# Fitting a nanobody to a BON domain

How can a binder grip a surface that offers so little to hold? This site, on a BON domain-containing protein from Geminicoccus, is mostly helical, with small alanines and a glycine set among polar and charged residues. A binder must cover the small residues without stranding their neighbors away from water.

Target sequence: MSDEDRIRDEIASRMARSLDADAPQVQIDVVGDQVTLAGTVVSAKLRAQAEAVATGTPGVKFVVNNLRVAQEGTTGATG

Starting nanobody: QVQLQESGGGLVQPGGSLRLSCAASGFTDSILFERWYRQAPGEEREFVAFIGVDDGITNYADSVKGRFTISRDNGKNTLYLQMNSLKPEDTAVYFCVANDEDGEESWGQGTQVTVSS

All structures and binding outcomes here are computed, not measured. Numbering runs sequentially along each chain, without an antibody scheme. Every swap is in the binder and is made on the running best, initially the starting nanobody.

## Round 1: L32H

Q: L32 sits in CDR1, the first binding loop, with unknown contacts because the starting design cannot be placed reliably. Is the L32H variant predicted to be better, worse or the same?

A: Worse. Its placement is also uncertain, so contacts cannot explain the result.

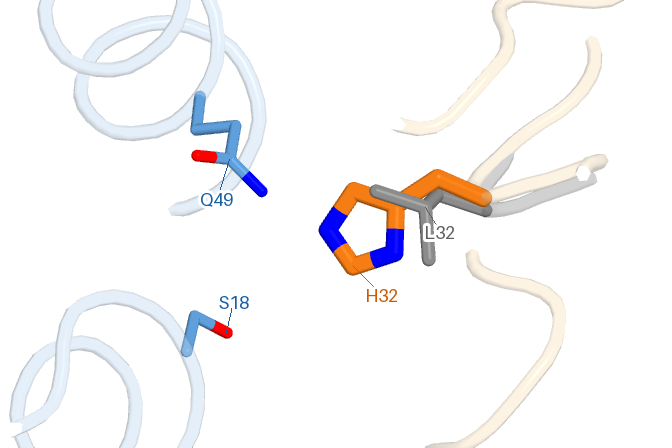
L32H near target S18 and Q49, with the old binder overlaid on the new pose, the old side chain gray, the new orange and target residues blue. Dashes in these pictures mark polar contacts in a single prediction; the text counts only contacts that most of the models share.

## Round 2: T58S+N59D+N99H

Q: T58 and N59 lie in CDR2 and N99 in CDR3, all without established partners. Does predicted binding survive T58S+N59D+N99H intact?

A: No, it weakens. The swaps remove a methyl group and add an acid and a ring, but no dependable pose shows which matters.

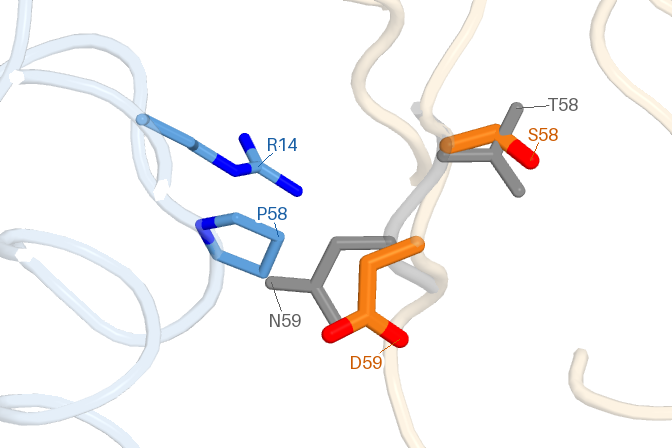
N59D and T58S with target R14 and P58, the old binder overlaid.

## Round 3: F50S+I57L+E101Y

Q: F50 and I57 in CDR2 and E101 in CDR3 also have no known contacts. Is F50S+I57L+E101Y harmful or helpful to the modelled complex?

A: Harmful. The pose stays unresolved, as does the cause.

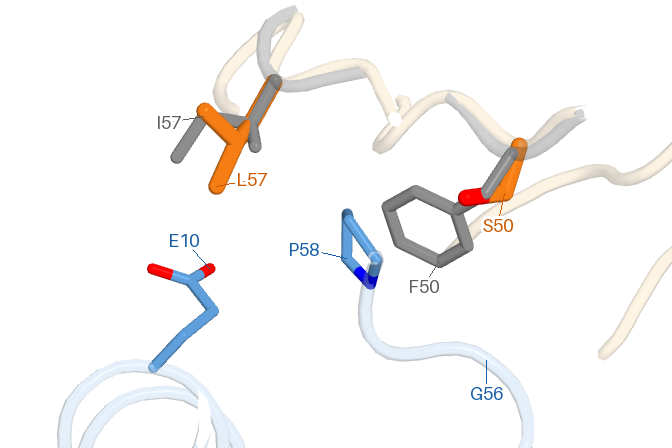
F50S and I57L with target E10, G56 and P58, the old binder overlaid.

## Round 4: D29E+T58R

Q: Neither D29 in CDR1 nor T58 has a defined partner. What does D29E+T58R do to predicted binding?

A: It enhances binding, and this becomes the running best. A credible pose appears, although binder E29 makes no lasting contact and binder R58 only grazes target G56. So little contact does not explain the gain.

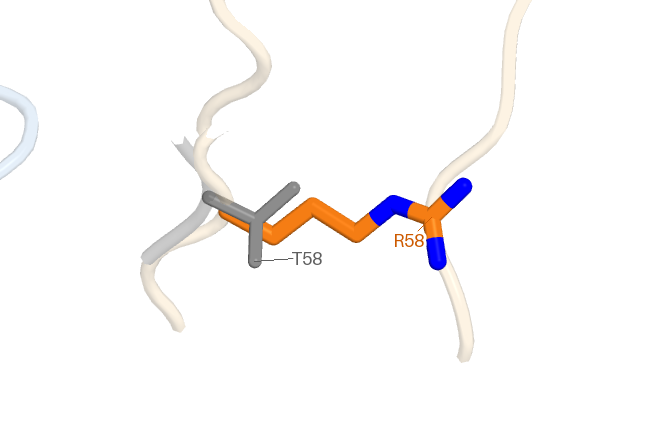
T58R, with no target residue close enough to draw.

## Round 5: R58L+N99K+E101Y

Q: Binder R58 grazes target G56, binder N99 brushes target E51, and binder E101 packs against target K45 in a salt bridge. Is R58L+N99K+E101Y predicted to be better, worse or the same as the running best?

A: Worse, and the pose becomes uncertain. Tyrosine cannot supply the charge that pairs with the lysine, a plausible cost, though the other swaps may contribute.

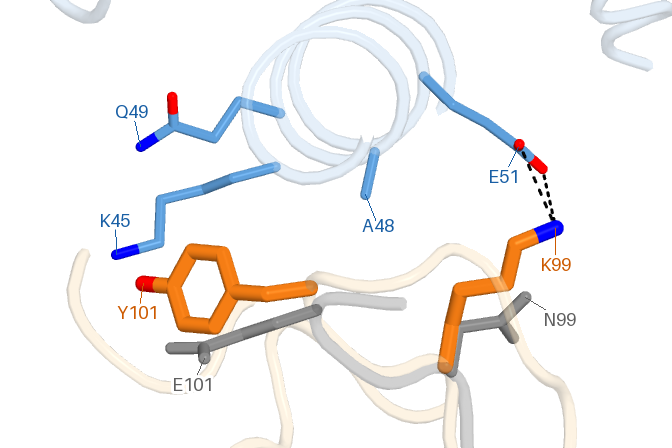
E101Y and N99K with target K45, A48, Q49 and E51.

## Round 6: G52L

Q: Binder G52, in CDR2, makes no consistent contact. Does modelled binding survive G52L intact?

A: No, it weakens, and the binder has no clear placement. Perhaps this version of the loop accommodates leucine poorly, but the contacts do not say.

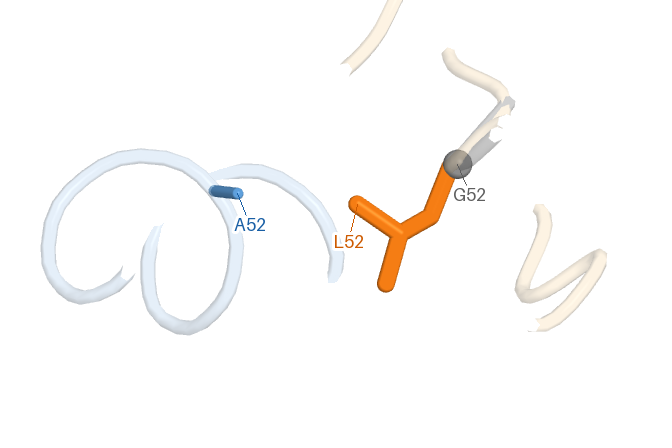
G52L near target A52, overlaid on the earlier pose.

## Round 7: F33W+F50Y+D100I

Q: Binder F33, in CDR1, rests on target E51 and A52. Binder F50 covers target A52, T55 and G56, and binder D100, in CDR3, skims target A48. Is F33W+F50Y+D100I harmful or helpful in the prediction?

A: Very harmful, with no reliable pose left. Both rings grow, which may crowd the helix, but three simultaneous swaps obscure the cause.

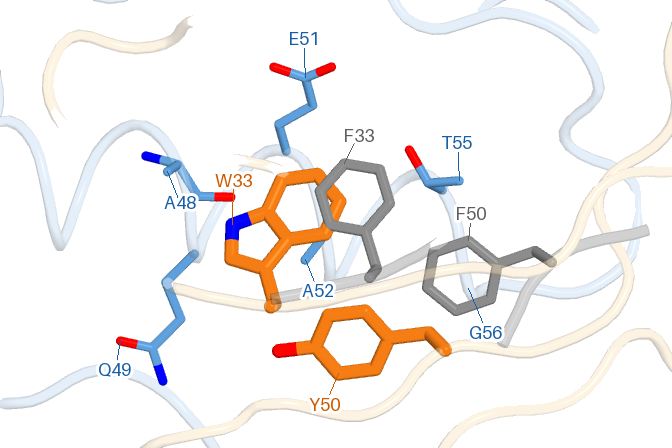
F33W and F50Y with target A48, Q49, E51, A52, T55 and G56.

## Round 8: F33W

Q: Binder F33 lies against target E51 and A52. What does F33W alone do to computed binding?

A: It impairs binding severely and unsettles the pose. This swap is enough for a large loss, probably because tryptophan's double ring does not fit where phenylalanine does.

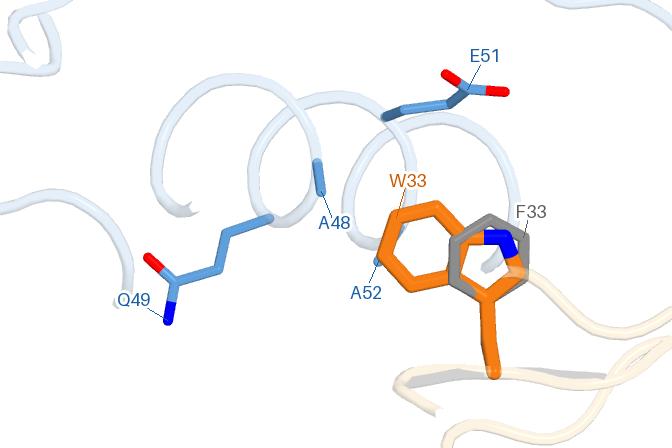
F33W with target A48, Q49, E51 and A52, overlaid on the earlier pose.

## Round 9: F33L+F50Y

Q: Binder F33 and F50 together cover target E51, A52, T55 and G56. Is F33L+F50Y predicted to be better, worse or the same?

A: Far worse, without a trustworthy pose. Leucine gives up a flat face, and tyrosine adds a hydroxyl that may be costly to bury. Either could be responsible.

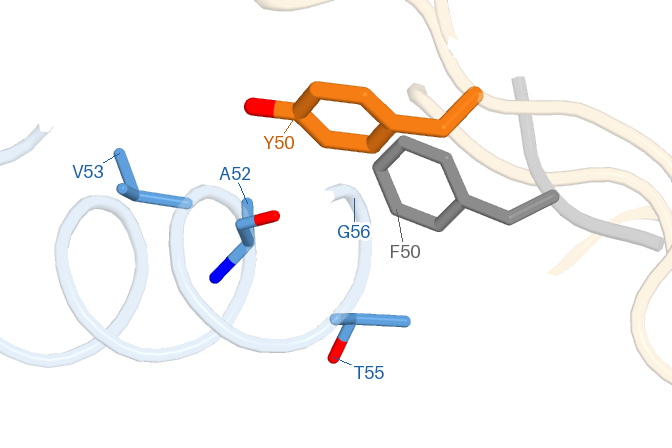
F50Y with target A52, V53, T55 and G56.

## Round 10: N99H

Q: Binder N99 has only glancing contact with target E51. Does predicted binding survive N99H intact?

A: No, it weakens, and the placement becomes doubtful. All three variants replacing this asparagine have larger side chains there, so space may be tight, though only this round isolates the position.

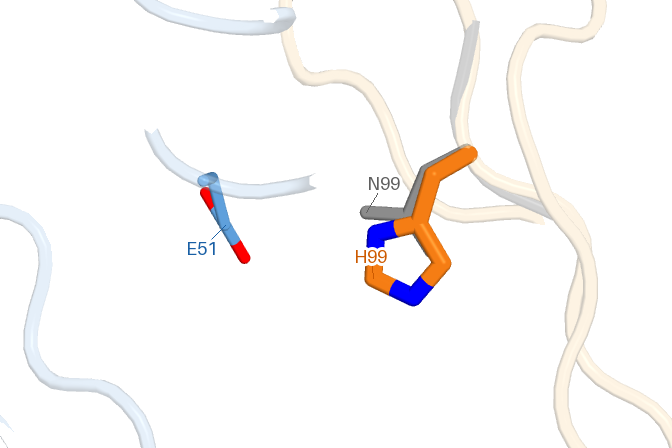
N99H near target E51, overlaid on the earlier pose.

## Round 11: G52L+D54W+I57S

Q: In the binder's CDR2, G52 and D54 have no steady partners, while I57 packs against target G56. Is G52L+D54W+I57S harmful or helpful to the modelled complex?

A: Very helpful, and all three swaps enter the running best. The pose shifts. Binder W54 spreads across target S18, Q49, A52 and V53 and hydrogen-bonds to the S18 backbone. Binder L52 meets target A52, while binder S57 just reaches target S18.

Elsewhere, binder D55 gains a hydrogen bond to target S18. Binder N59 trades hydrogen bonds to the backbone of target T55 and T57 for packing on target P58. Binder E105 is no longer close to the like charge of target E51.

The added packing and eased repulsion probably help, but credit belongs to the set. G52L alone lowered predicted binding, so its effect may depend on its neighbors.

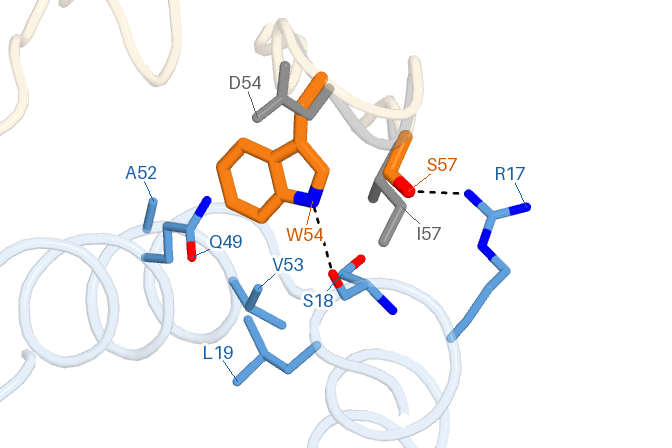
D54W and I57S with target R17, S18, L19, Q49, A52 and V53, the old binder overlaid.

## Round 12: F50T+W54L+R58D

Q: Binder F50 now covers target T55 and G56, binder W54 spans target S18 and the opposite helix, and binder R58 brushes target R14. What does F50T+W54L+R58D do to predicted binding?

A: It impairs binding greatly, leaving no firm pose. Losing two aromatic faces is a likely reason, though the charge reversal cannot be excluded.

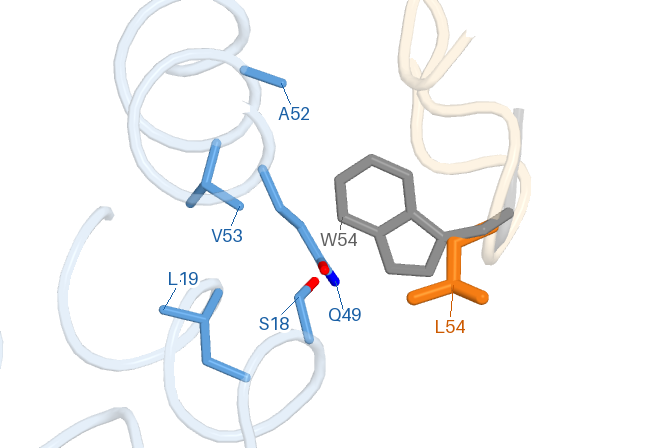
W54L with target S18, L19, Q49, A52 and V53.

## Round 13: S57G+N59H

Q: Binder S57 lightly touches target S18, and binder N59 rests on target G56 and P58. Is S57G+N59H predicted to be better, worse or the same?

A: Far worse. Binder H59 keeps both partners, but binder G57 makes no lasting contact, and binder W54 stops packing on target S18. Glycine may loosen the loop, or histidine may nudge it aside.

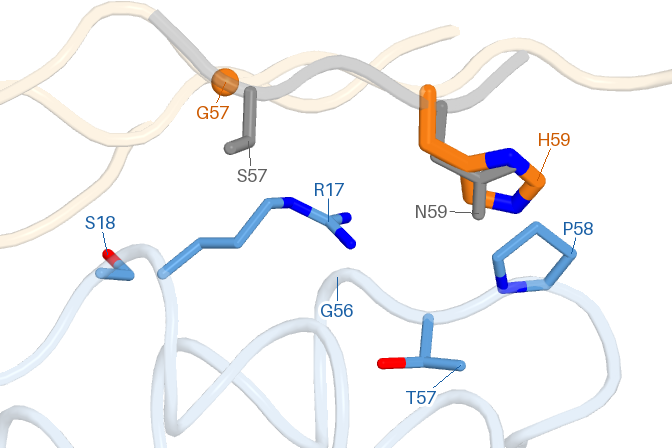
N59H and S57G with target R17, S18, G56, T57 and P58.

## Round 14: W54D

Q: Binder W54 contacts target S18, Q49, A52 and V53. Does computed binding survive W54D, a return to the starting residue, intact?

A: No, it weakens sharply, and the pose dissolves. This isolates tryptophan as important in the present loop. A short, charged aspartate presumably cannot cover the same partly nonpolar patch.

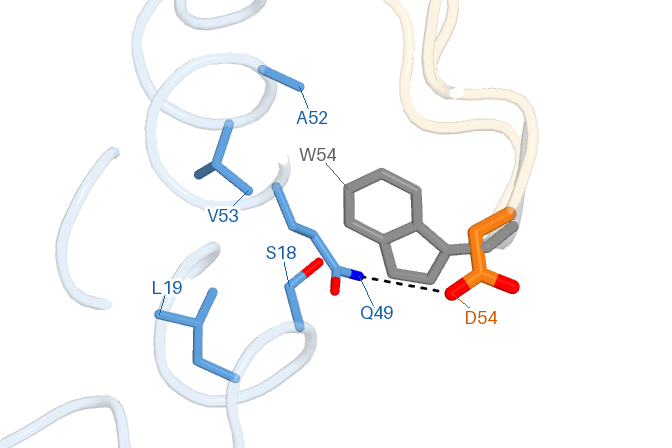
W54D with target S18, L19, Q49, A52 and V53.

## Round 15: N59S

Q: Binder N59 packs against target G56 and P58. Is N59S harmful or helpful in the prediction?

A: Helpful, and it joins the running best. Binder S59 keeps the packing on target P58 and adds a hydrogen bond to the backbone of target G56. Its short side chain probably places a donor at a suitable distance from the helix end.

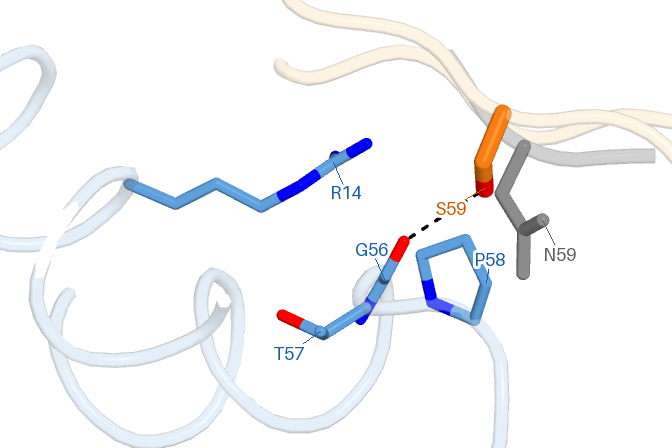
N59S with target R14, G56, T57 and P58.

## Round 16: W54Q

Q: Binder W54 both packs on the target and hydrogen-bonds to the backbone of target S18. What does W54Q do to modelled binding?

A: It impairs binding heavily, and no convincing pose remains. Glutamine can also donate a hydrogen bond, which suggests that tryptophan's broad ring and exact geometry matter too.

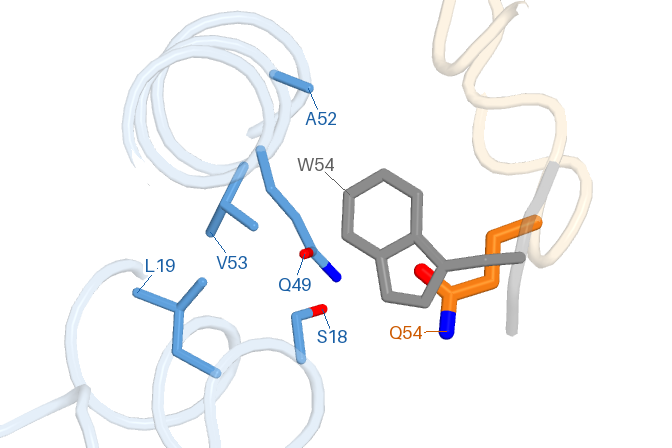
W54Q with target S18, L19, Q49, A52 and V53.

## Round 17: F33V+W54Q

Q: Binder F33 now rests on target A52 and T55, while binder W54 covers target S18, Q49, A52 and V53. Is F33V+W54Q predicted to be better, worse or the same?

A: Far worse, again with uncertain placement. W54Q alone already causes a large loss, so this says little about valine.

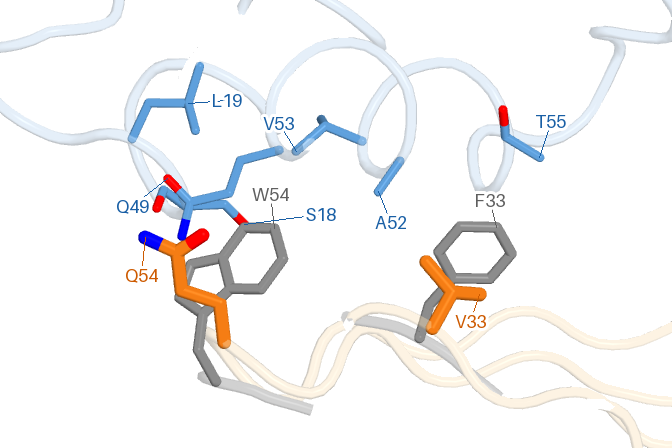
W54Q and F33V with target S18, L19, Q49, A52, V53 and T55, overlaid on the earlier pose.

## What this target wants

The overall best comes from round 15 and carries D29E+G52L+D54W+I57S+T58R+N59S. It is predicted to bind far better than the start, with a confidently modelled interface.

Final nanobody: QVQLQESGGGLVQPGGSLRLSCAASGFTESILFERWYRQAPGEEREFVAFILVWDGSRSYADSVKGRFTISRDNGKNTLYLQMNSLKPEDTAVYFCVANDEDGEESWGQGTQVTVSS

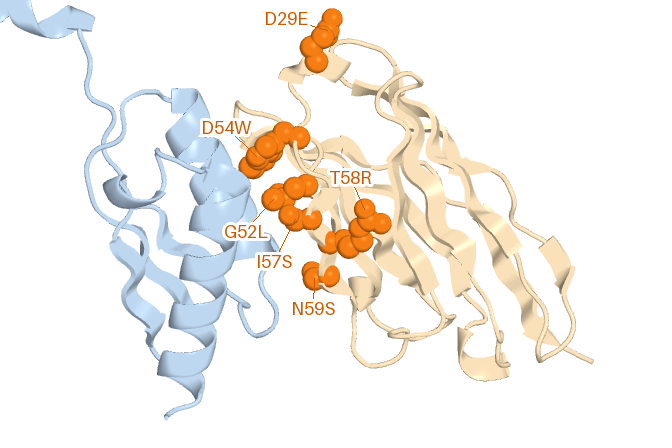
The final complex, with the target pale blue, the binder pale orange and the changed side chains as orange spheres.

The predictions favor nonpolar cover over the target's small helical residues. Binder W54 has the strongest support, bridging from target S18 to Q49, A52 and V53. Binder F33 covers target A52 and T55, and binder F50 covers target T55 and G56. Binder L52 adds packing on target A52, and binder L32 on target A48 and Q49.

Around this core, they favor compact polar groups. Binder S59 hydrogen-bonds to the backbone of target G56, binder D55 to target S18, and binder S57 to target R17. Binder E101 pairs its charge with target K45. Among these four, only the serine at 59 is tested alone.

The predictions argue against aspartate or glutamine at binder position 54, tryptophan at 33, and histidine at 32 or 99. Replacing binder F50 or E101 also looks risky, though both are changed only alongside other swaps. CDR2 is best judged as a unit, since a leucine at 52 that is unfavorable alone belongs to the best predicted design.